User: A glutamate on a helix of the twitching motility protein PilT sits beside a row of isoleucines, facing a nanobody. How do substitutions in that binder fare? Numbering runs sequentially along each chain.

Target: MVQIIAGRKGKGKTKFLLDKANEAIKNADGSVVYLDKSSKHMYELNNKIRLINVSDYPIDSPEGFIGFISGIISQDRDLESLFLDSFLKVAALEGEDMTSTIDILEKISEKYKIHFILSVSADKEELPESVKKNVIIAL

Starting nanobody: DVQLVESGGGLVQPGGSLRLSCAASESVISRLIIAWYRQGPGEQRELVAVIISDRLLLYADSVKGRFTISRDNAKNMVYLLMSNLRPEDTAVYYCNRPGLGPWGQGTQVTVSS

Predicted complex (target, then binder):
């Protein structure tokens, strides 16, 4: 399942994402991973959550992002959920069509039983029609 | 700068088979993530299959069990083997690196009796 927290910058998306990650670890049988472009929220996450700072990695494209996600999965057979802060920036999708990348994440989720929760810096109305169904919180 | 060219489309009867080819301009196909998409008349382009690695292949539900994506590193090719074709598989088929670059011309597949 791929779920989206949508809203423009400054609307509190990161707060909801952190809260959902901290809730998810309480009931997790597998591992919980949080991807961020910095480590500034490290102390707001339960210490059992694995924070990955992606700013040090050369993710220059949506293809590169998909490869990076696949690498995390290959190293962690118990991965249960993956929280992505700043999804458009991390996946190199700013100003680009996210539909293909979301479709691929859905197929990864189905095959590996991984729950993806994405923070997307856009109003729900700005999202592609096929992606609007993934929005769980519109801020 | 890697270019991808689709080929192998054609007219086929229902129940038939066809193999599409995606050729890369450089000998790097083993390092690329390649996805097949299709666009039927008046429809939006949809994902059909993805090869992320030799061990990680993804399919749309509508083609699961009928289509097989594969890679031949020696020939620098990705293939889409389509079996048990149906009229609803009629579309222009494209291969691309997910989220990158302009779409190629594609290759037409027509399933008609």
């Amino acid at each position: 399942m791929v779920q989206i927290i949508a809203g423009r910058k400054g609307k509190g998306k990161t707060k909801f994402l952190l809260d959902k990650a901290n809730e998810a670890i309480k009931n997790a049988d597998g591992s919980v991973v949080y991807l961020d472009k910095s480590s500034k929220h490290m102390y707001e996450l339960n210490n059992k959550i694995r924070l990955i700072n992606v700013s040090d990695y050369p993710i220059d494209s949506p293809e590169g992002f998909i490869g990076f996600i696949s690498g995390i999965i290959s190293q962690d057979r118990d991965l249960e959920s993956l929280f992505l802060d700043s999804f458009l920036k991390v996946a190199a999708l700013e100003g680009e069509d996210m539909t293909s990348t979301i479709d691929i994440l859905e197929k990864i989720s189905e095959k590996y039983k991984i729950h993806f929760i994405l923070s997307v810096s856009a109003d729900k109305e700005e999202l592609p029609e096929s992606v609007k169904k993934n929005v769980i919180i519109a801020l | 700068d890697v270019q991808l060219v689709e080929s192998g489309g054609g007219l086929v009867q229902p129940g038939g088979s066809l193999r599409l080819s995606c050729a890369a301009s450089e000998s790097v196909i083993s390092r690329l993530i390649i996805a097949w998409y299709r666009q039927g008349p008046g429809e939006q382009r949809e994902l059909v299959a993805v090869i992320i690695s030799d061990r990680l292949l993804l399919y749309a539900d509508s083609v699961k069990g009928r289509f097989t994506i594969s890679r031949d590193n020696a020939k620098n090719m990705v293939y889409l083997l389509m079996s048990n074709l149906r009229p609803e598989d009629t579309a222009v088929y494209y291969c691309n690196r997910p989220g990158l670059g302009p779409w190629g011309q594609g290759t037409q597949v027509t399933v008609s009796s």

Expert: All structures and binding effects here are computed, not measured. That glutamate, target E63, forms a salt bridge with binder R97 and hydrogen bonds to the backbones of binder I33 and P98. Target I66, I104 and I108 offer a hydrophobic surface, bordered by K107, K111 and Y112.

User: What does L32N do in CDR1?

Expert: It is predicted to be harmful. Binder L32 only grazes target E63, yet the asparagine variant has no reliable placement. So faint a contact does not explain the result.

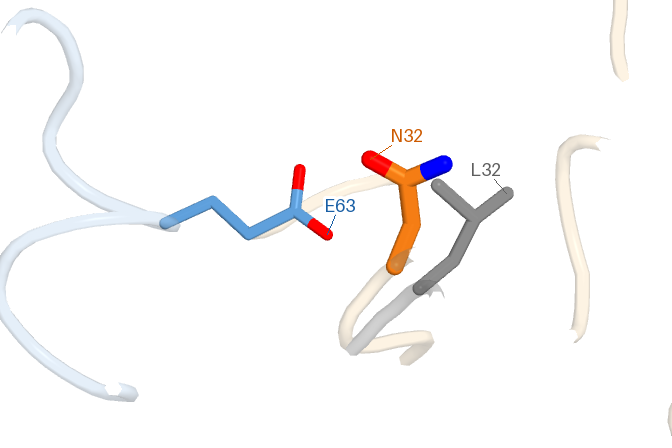
L32N near target E63, with the old side chain gray, the new one orange and target residues blue. Dashes in these pictures mark polar contacts in a single prediction; the text goes by what most predictions agree on, which may be fewer bonds.

User: And I52L/L58I in CDR2?

Expert: The pair is predicted to be harmful. Binder I52 rests on target I66 and I108, and L58 on target K107 and K111; afterward the docking is uncertain. Both swaps keep hydrophobicity but move a branch, so shape may matter at either position.

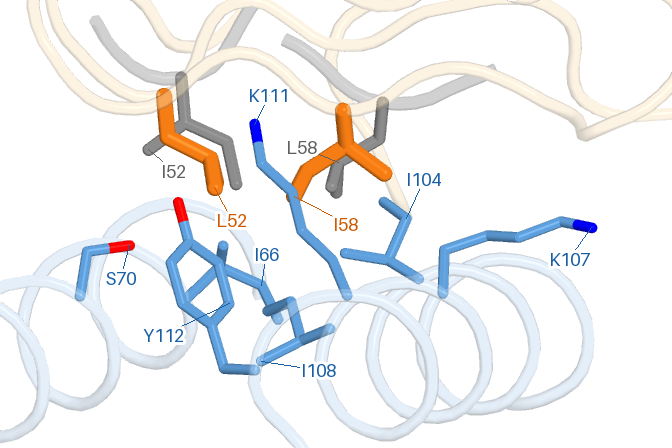
I52L/L58I among target I66, I104, K107, I108 and K111.

User: What about L58K/P98K, spanning CDR2 and CDR3?

Expert: This too is predicted to be harmful, and no dependable complex emerges. One lysine would approach the target's own lysines, while the other replaces a proline packed on target I66 and I104. Charge could be unwelcome in either place.

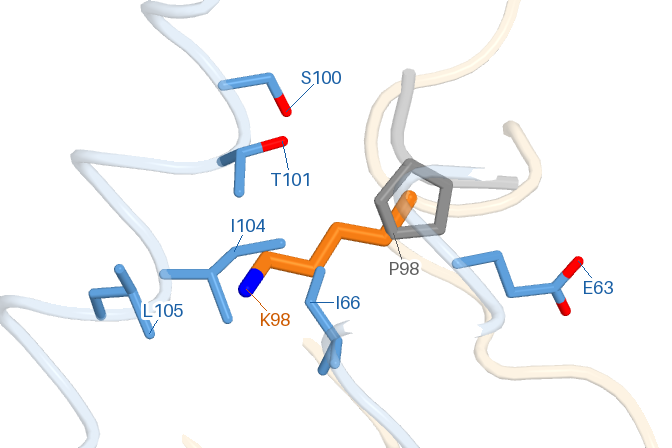
P98K overlaid on the earlier pose, with target E63, I66 and I104.

User: How does L58S/P98A fare?

Expert: It is predicted to be harmful, leaving the binding mode unresolved. Both side chains shrink, plausibly covering less of the target's lysine stems and isoleucines, though their effects cannot be separated.

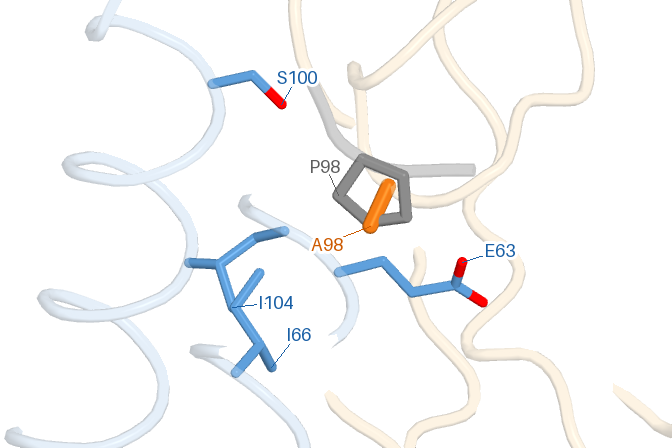
P98A overlaid on the earlier pose, with target E63, I66, S100 and I104.

User: What happens with L56M/G99T?

Expert: The pair is predicted to be very helpful and becomes the current lead. In CDR2, L56 packs on target Y112, whereas the longer, flexible methionine also reaches S70. In CDR3, G99 brushes target P62 and S100, and threonine only P62. Methionine's reach is a plausible cause, but this trial does not isolate it. The gain comes although binder Y37 stops packing on target S100, D61 loses its salt bridge to target K107, and P98 loses its backbone hydrogen bond.

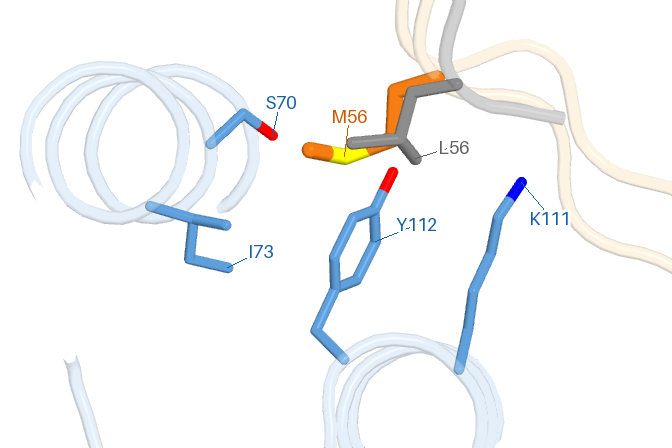
L56M beside target S70, I73, K111 and Y112.

User: What does D54E change in CDR2?

Expert: It is predicted to be harmless, with no real gain, so D54 stays. Neither acid makes a lasting contact with the target.

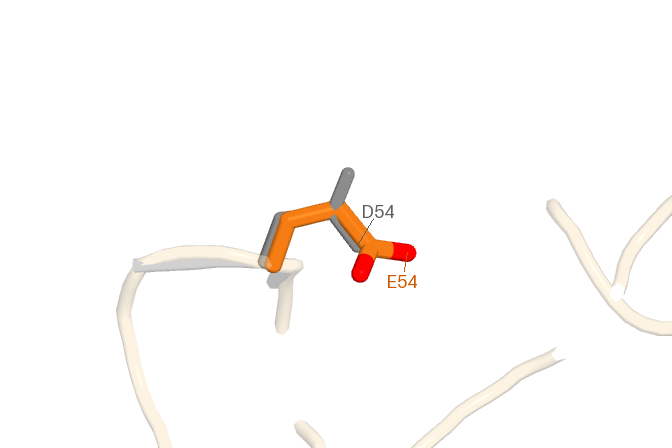
D54E, with no target residue near enough to draw.

User: How about I33W in CDR1?

Expert: That is predicted to be very harmful. Binder I33 packs on target E63 and I66 while its backbone bonds to E63. With tryptophan the nanobody cannot be placed reliably, probably because the indole is too bulky here.

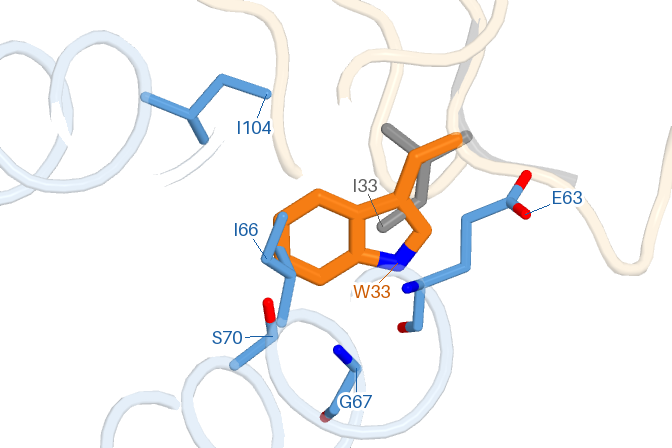
I33W overlaid on the earlier pose, with target E63, I66, G67 and S70.

User: And R55G/P98A?

Expert: Together they are predicted to be harmful. Binder position 55 only skims target Y112 either way. P98 packs on target E63, I66 and I104, but alanine merely grazes S100 and I104, and binder V50 stops packing on I104. This suggests underfilling at 98, although glycine could also loosen CDR2.

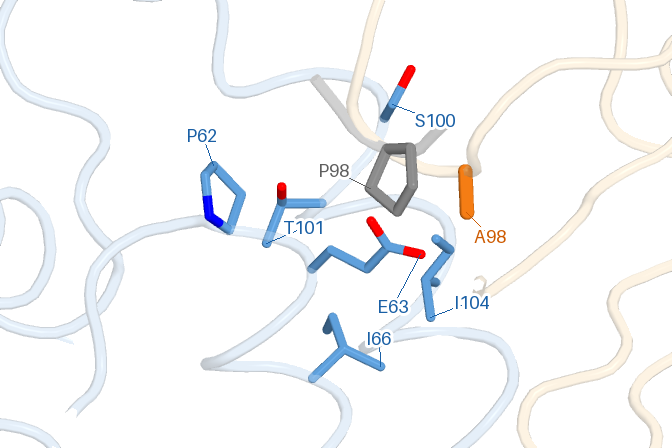
P98A near target E63, I66, S100 and I104.

User: What follows from M56P/L57Y in CDR2?

Expert: The combination is predicted to be severely harmful. Binder M56 lies on target S70 and Y112, and L57's backbone bonds to target K111; the variant has no trustworthy pose. Proline may distort that backbone, or tyrosine may fit poorly.

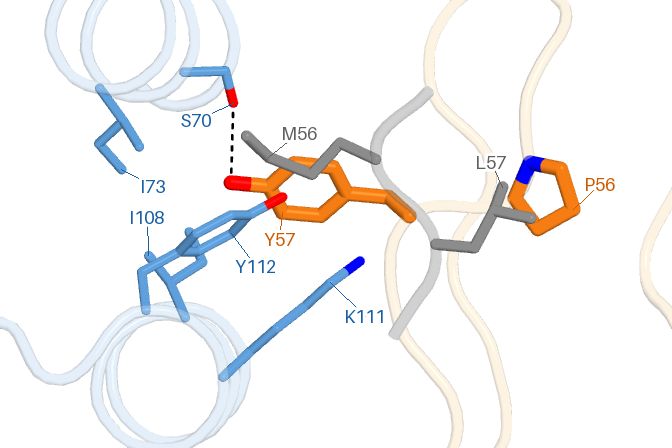
M56P/L57Y beside target S70, I73, K111 and Y112.

User: What about L58N?

Expert: This substitution is predicted to be very harmful, and the docking becomes uncertain. In the current lead, L58 packs on target K107, I108 and K111. Asparagine is similar in size but polar, suggesting that the isoleucine and the lysines' carbon stems need a nonpolar partner.

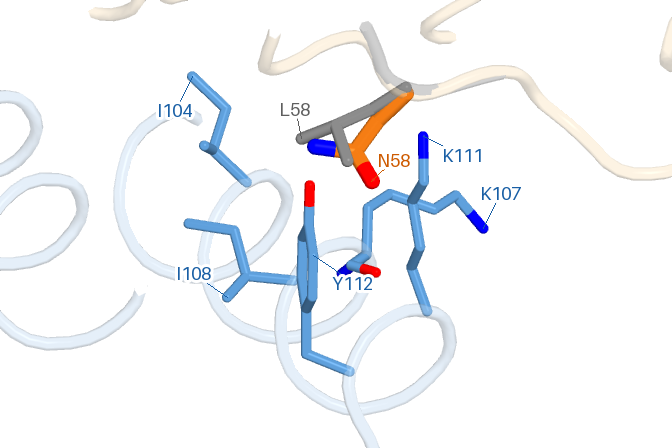
L58N overlaid on the earlier pose, with target K107, I108 and K111.

User: How does P98I do?

Expert: It is predicted to be harmful. Isoleucine keeps proline's packing on target E63, I66 and I104 and adds a backbone hydrogen bond to target S100, while binder T99 now packs on E63. The contacts do not explain the decline; proline's ring may help shape CDR3.

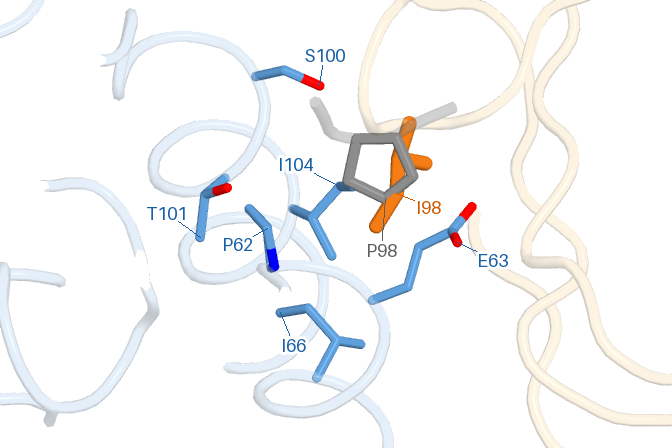
P98I among target E63, I66, S100 and I104.

User: And L100Y in CDR3?

Expert: Tyrosine is predicted to be helpful and joins the current lead. Binder L100 packs on target D97 and S100, and the ring extends this to target T99. Framework Y37 gains a hydrogen bond to target D103, though P98 stops packing on I104. Broader coverage of this polar edge may explain the gain.

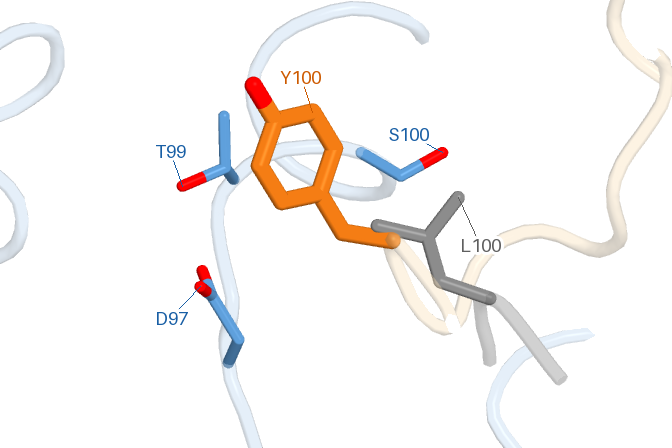
L100Y against target D97, T99 and S100.

User: What does T99G do?

Expert: Restoring glycine is predicted to be harmful. Binder T99 lightly touches target P62, D97 and S100, whereas glycine makes a backbone hydrogen bond to S100, and P98 regains I104. However, binder Y37 loses its hydrogen bonds to target S100 and D103, and Y100 stops packing on D97. With tyrosine next door, these losses seem to outweigh the gains.

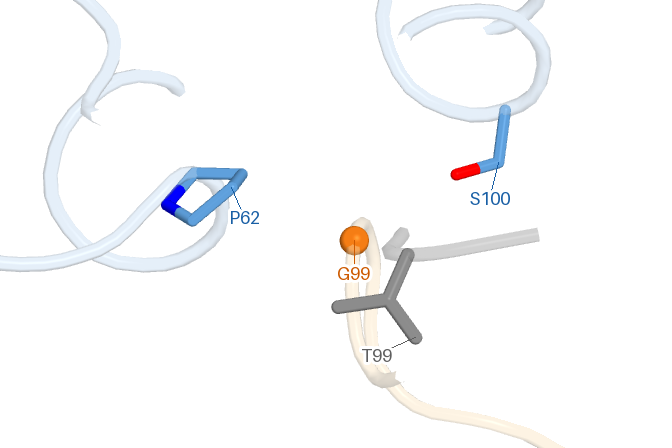
T99G near target P62 and S100.

User: What about Y59V in CDR2?

Expert: It is predicted to be harmful. Binder Y59 just brushes target K107, and valine has no steady contact. Y37 also loses its bond to target D103, so the effect may be indirect.

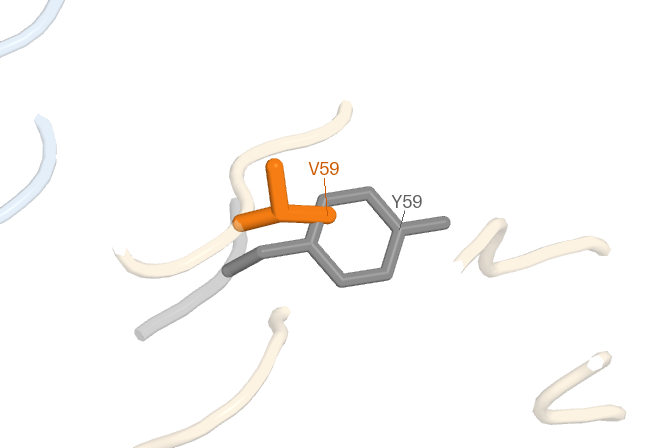
Y59V, with no target residue within drawing range.

User: How does T99G/Y100P fare?

Expert: This pair is predicted to be helpful and gives the new current lead. Glycine again trades light contacts for a backbone bond to target S100. Proline packs on target E96 and D97, where tyrosine covers D97, T99 and S100. Binder M56 gains target I73 and P98 regains I104, while Y37 loses both hydrogen bonds and V50 stops packing on I104. Since T99G alone is unfavorable, proline makes the difference, perhaps by restraining the loop beside a flexible glycine.

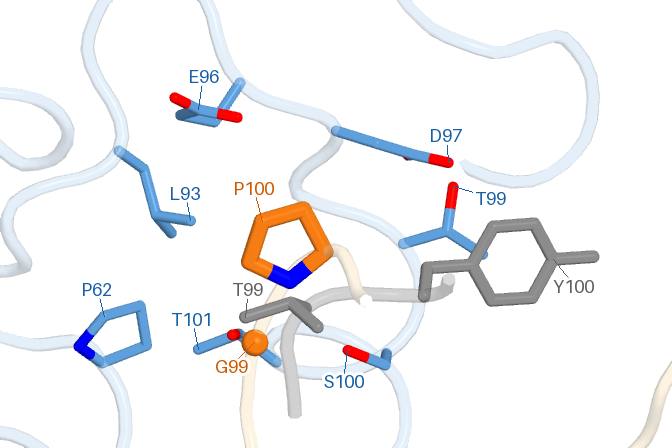
T99G/Y100P near target E96, D97, T99 and S100.

User: And L58G/Y59W?

Expert: It is predicted to be very harmful, with no convincing placement. Glycine removes the side chain lying on target K107, I108 and K111, and tryptophan adds bulk where tyrosine grazes K107. The first fits the L58N result, but either could contribute.

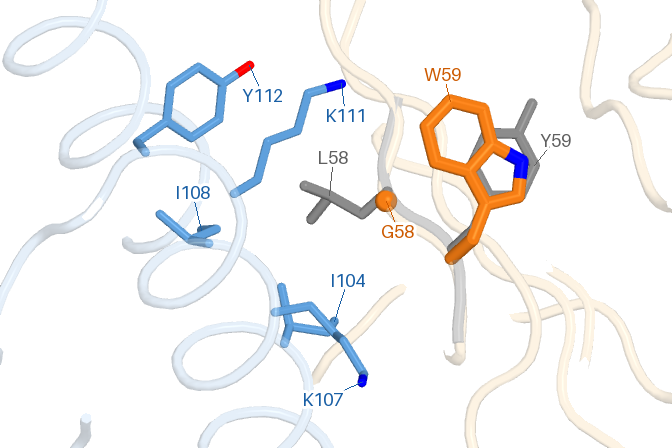
L58G/Y59W overlaid on the earlier pose, with target K107, I108 and K111.

User: What happens with V50D/Y59E in CDR2?

Expert: The two acids are predicted to be severely harmful. Binder V50 and Y59 lightly touch target I104 and K107, respectively, and the variant's pose is unresolved. Burying aspartate beside an isoleucine may be costly, as may losing the tyrosine ring.

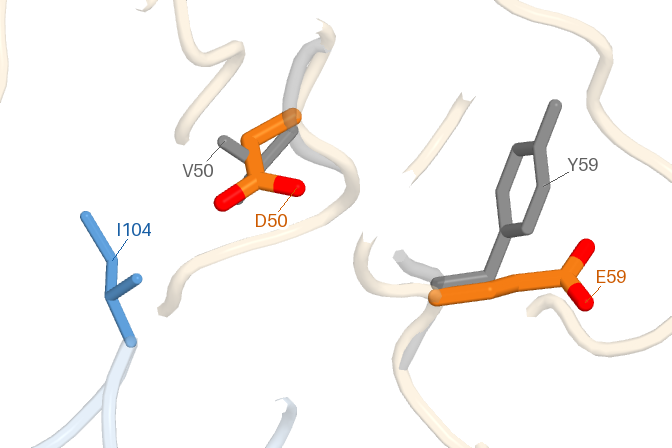
V50D/Y59E overlaid on the earlier pose, with target I104.

User: Which design is best overall?

Expert: It is the one from the T99G/Y100P trial, which differs from the start only by L56M/L100P. It is predicted to bind far better, with a confidently modelled interface.

Final nanobody: DVQLVESGGGLVQPGGSLRLSCAASESVISRLIIAWYRQGPGEQRELVAVIISDRMLLYADSVKGRFTISRDNAKNMVYLLMSNLRPEDTAVYYCNRPGPGPWGQGTQVTVSS

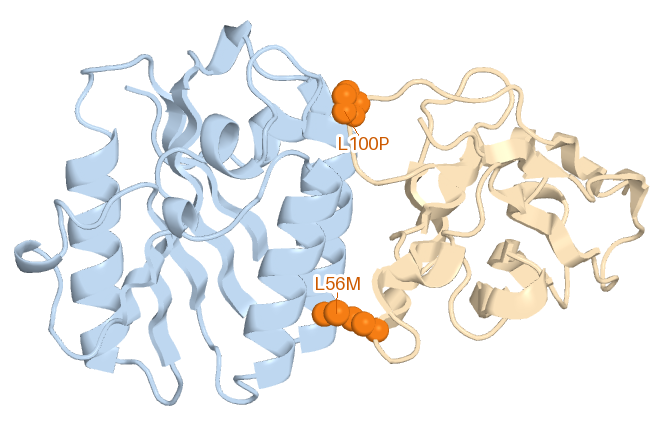
The final complex, with the target pale blue, the binder pale orange and side chains changed from the start as orange spheres.

User: So what does this target want from a binder?

Expert: The predictions favor closely fitted nonpolar side chains on its helices: binder I33 and P98 on target E63 and I66, I52 on I66 and I108, L47 and P98 on I104, and L58 across K107, I108 and K111. Flexible M56 spans target S70, I73 and Y112, though its benefit appears only in a paired substitution.

Polar contacts surround this core, with binder R97 and the I33 backbone holding target E63, L57's backbone bonding to K111, and G99's to S100. Binder positions 99 and 100 are best chosen together: glycine with proline is favored, followed by threonine with tyrosine.

The predictions argue against bulk at binder position 33, polarity at 58, and replacing P98, L32 or Y59, even though the last two make little contact. Charges beside the target's isoleucines also look unfavorable, but that evidence comes only from paired substitutions.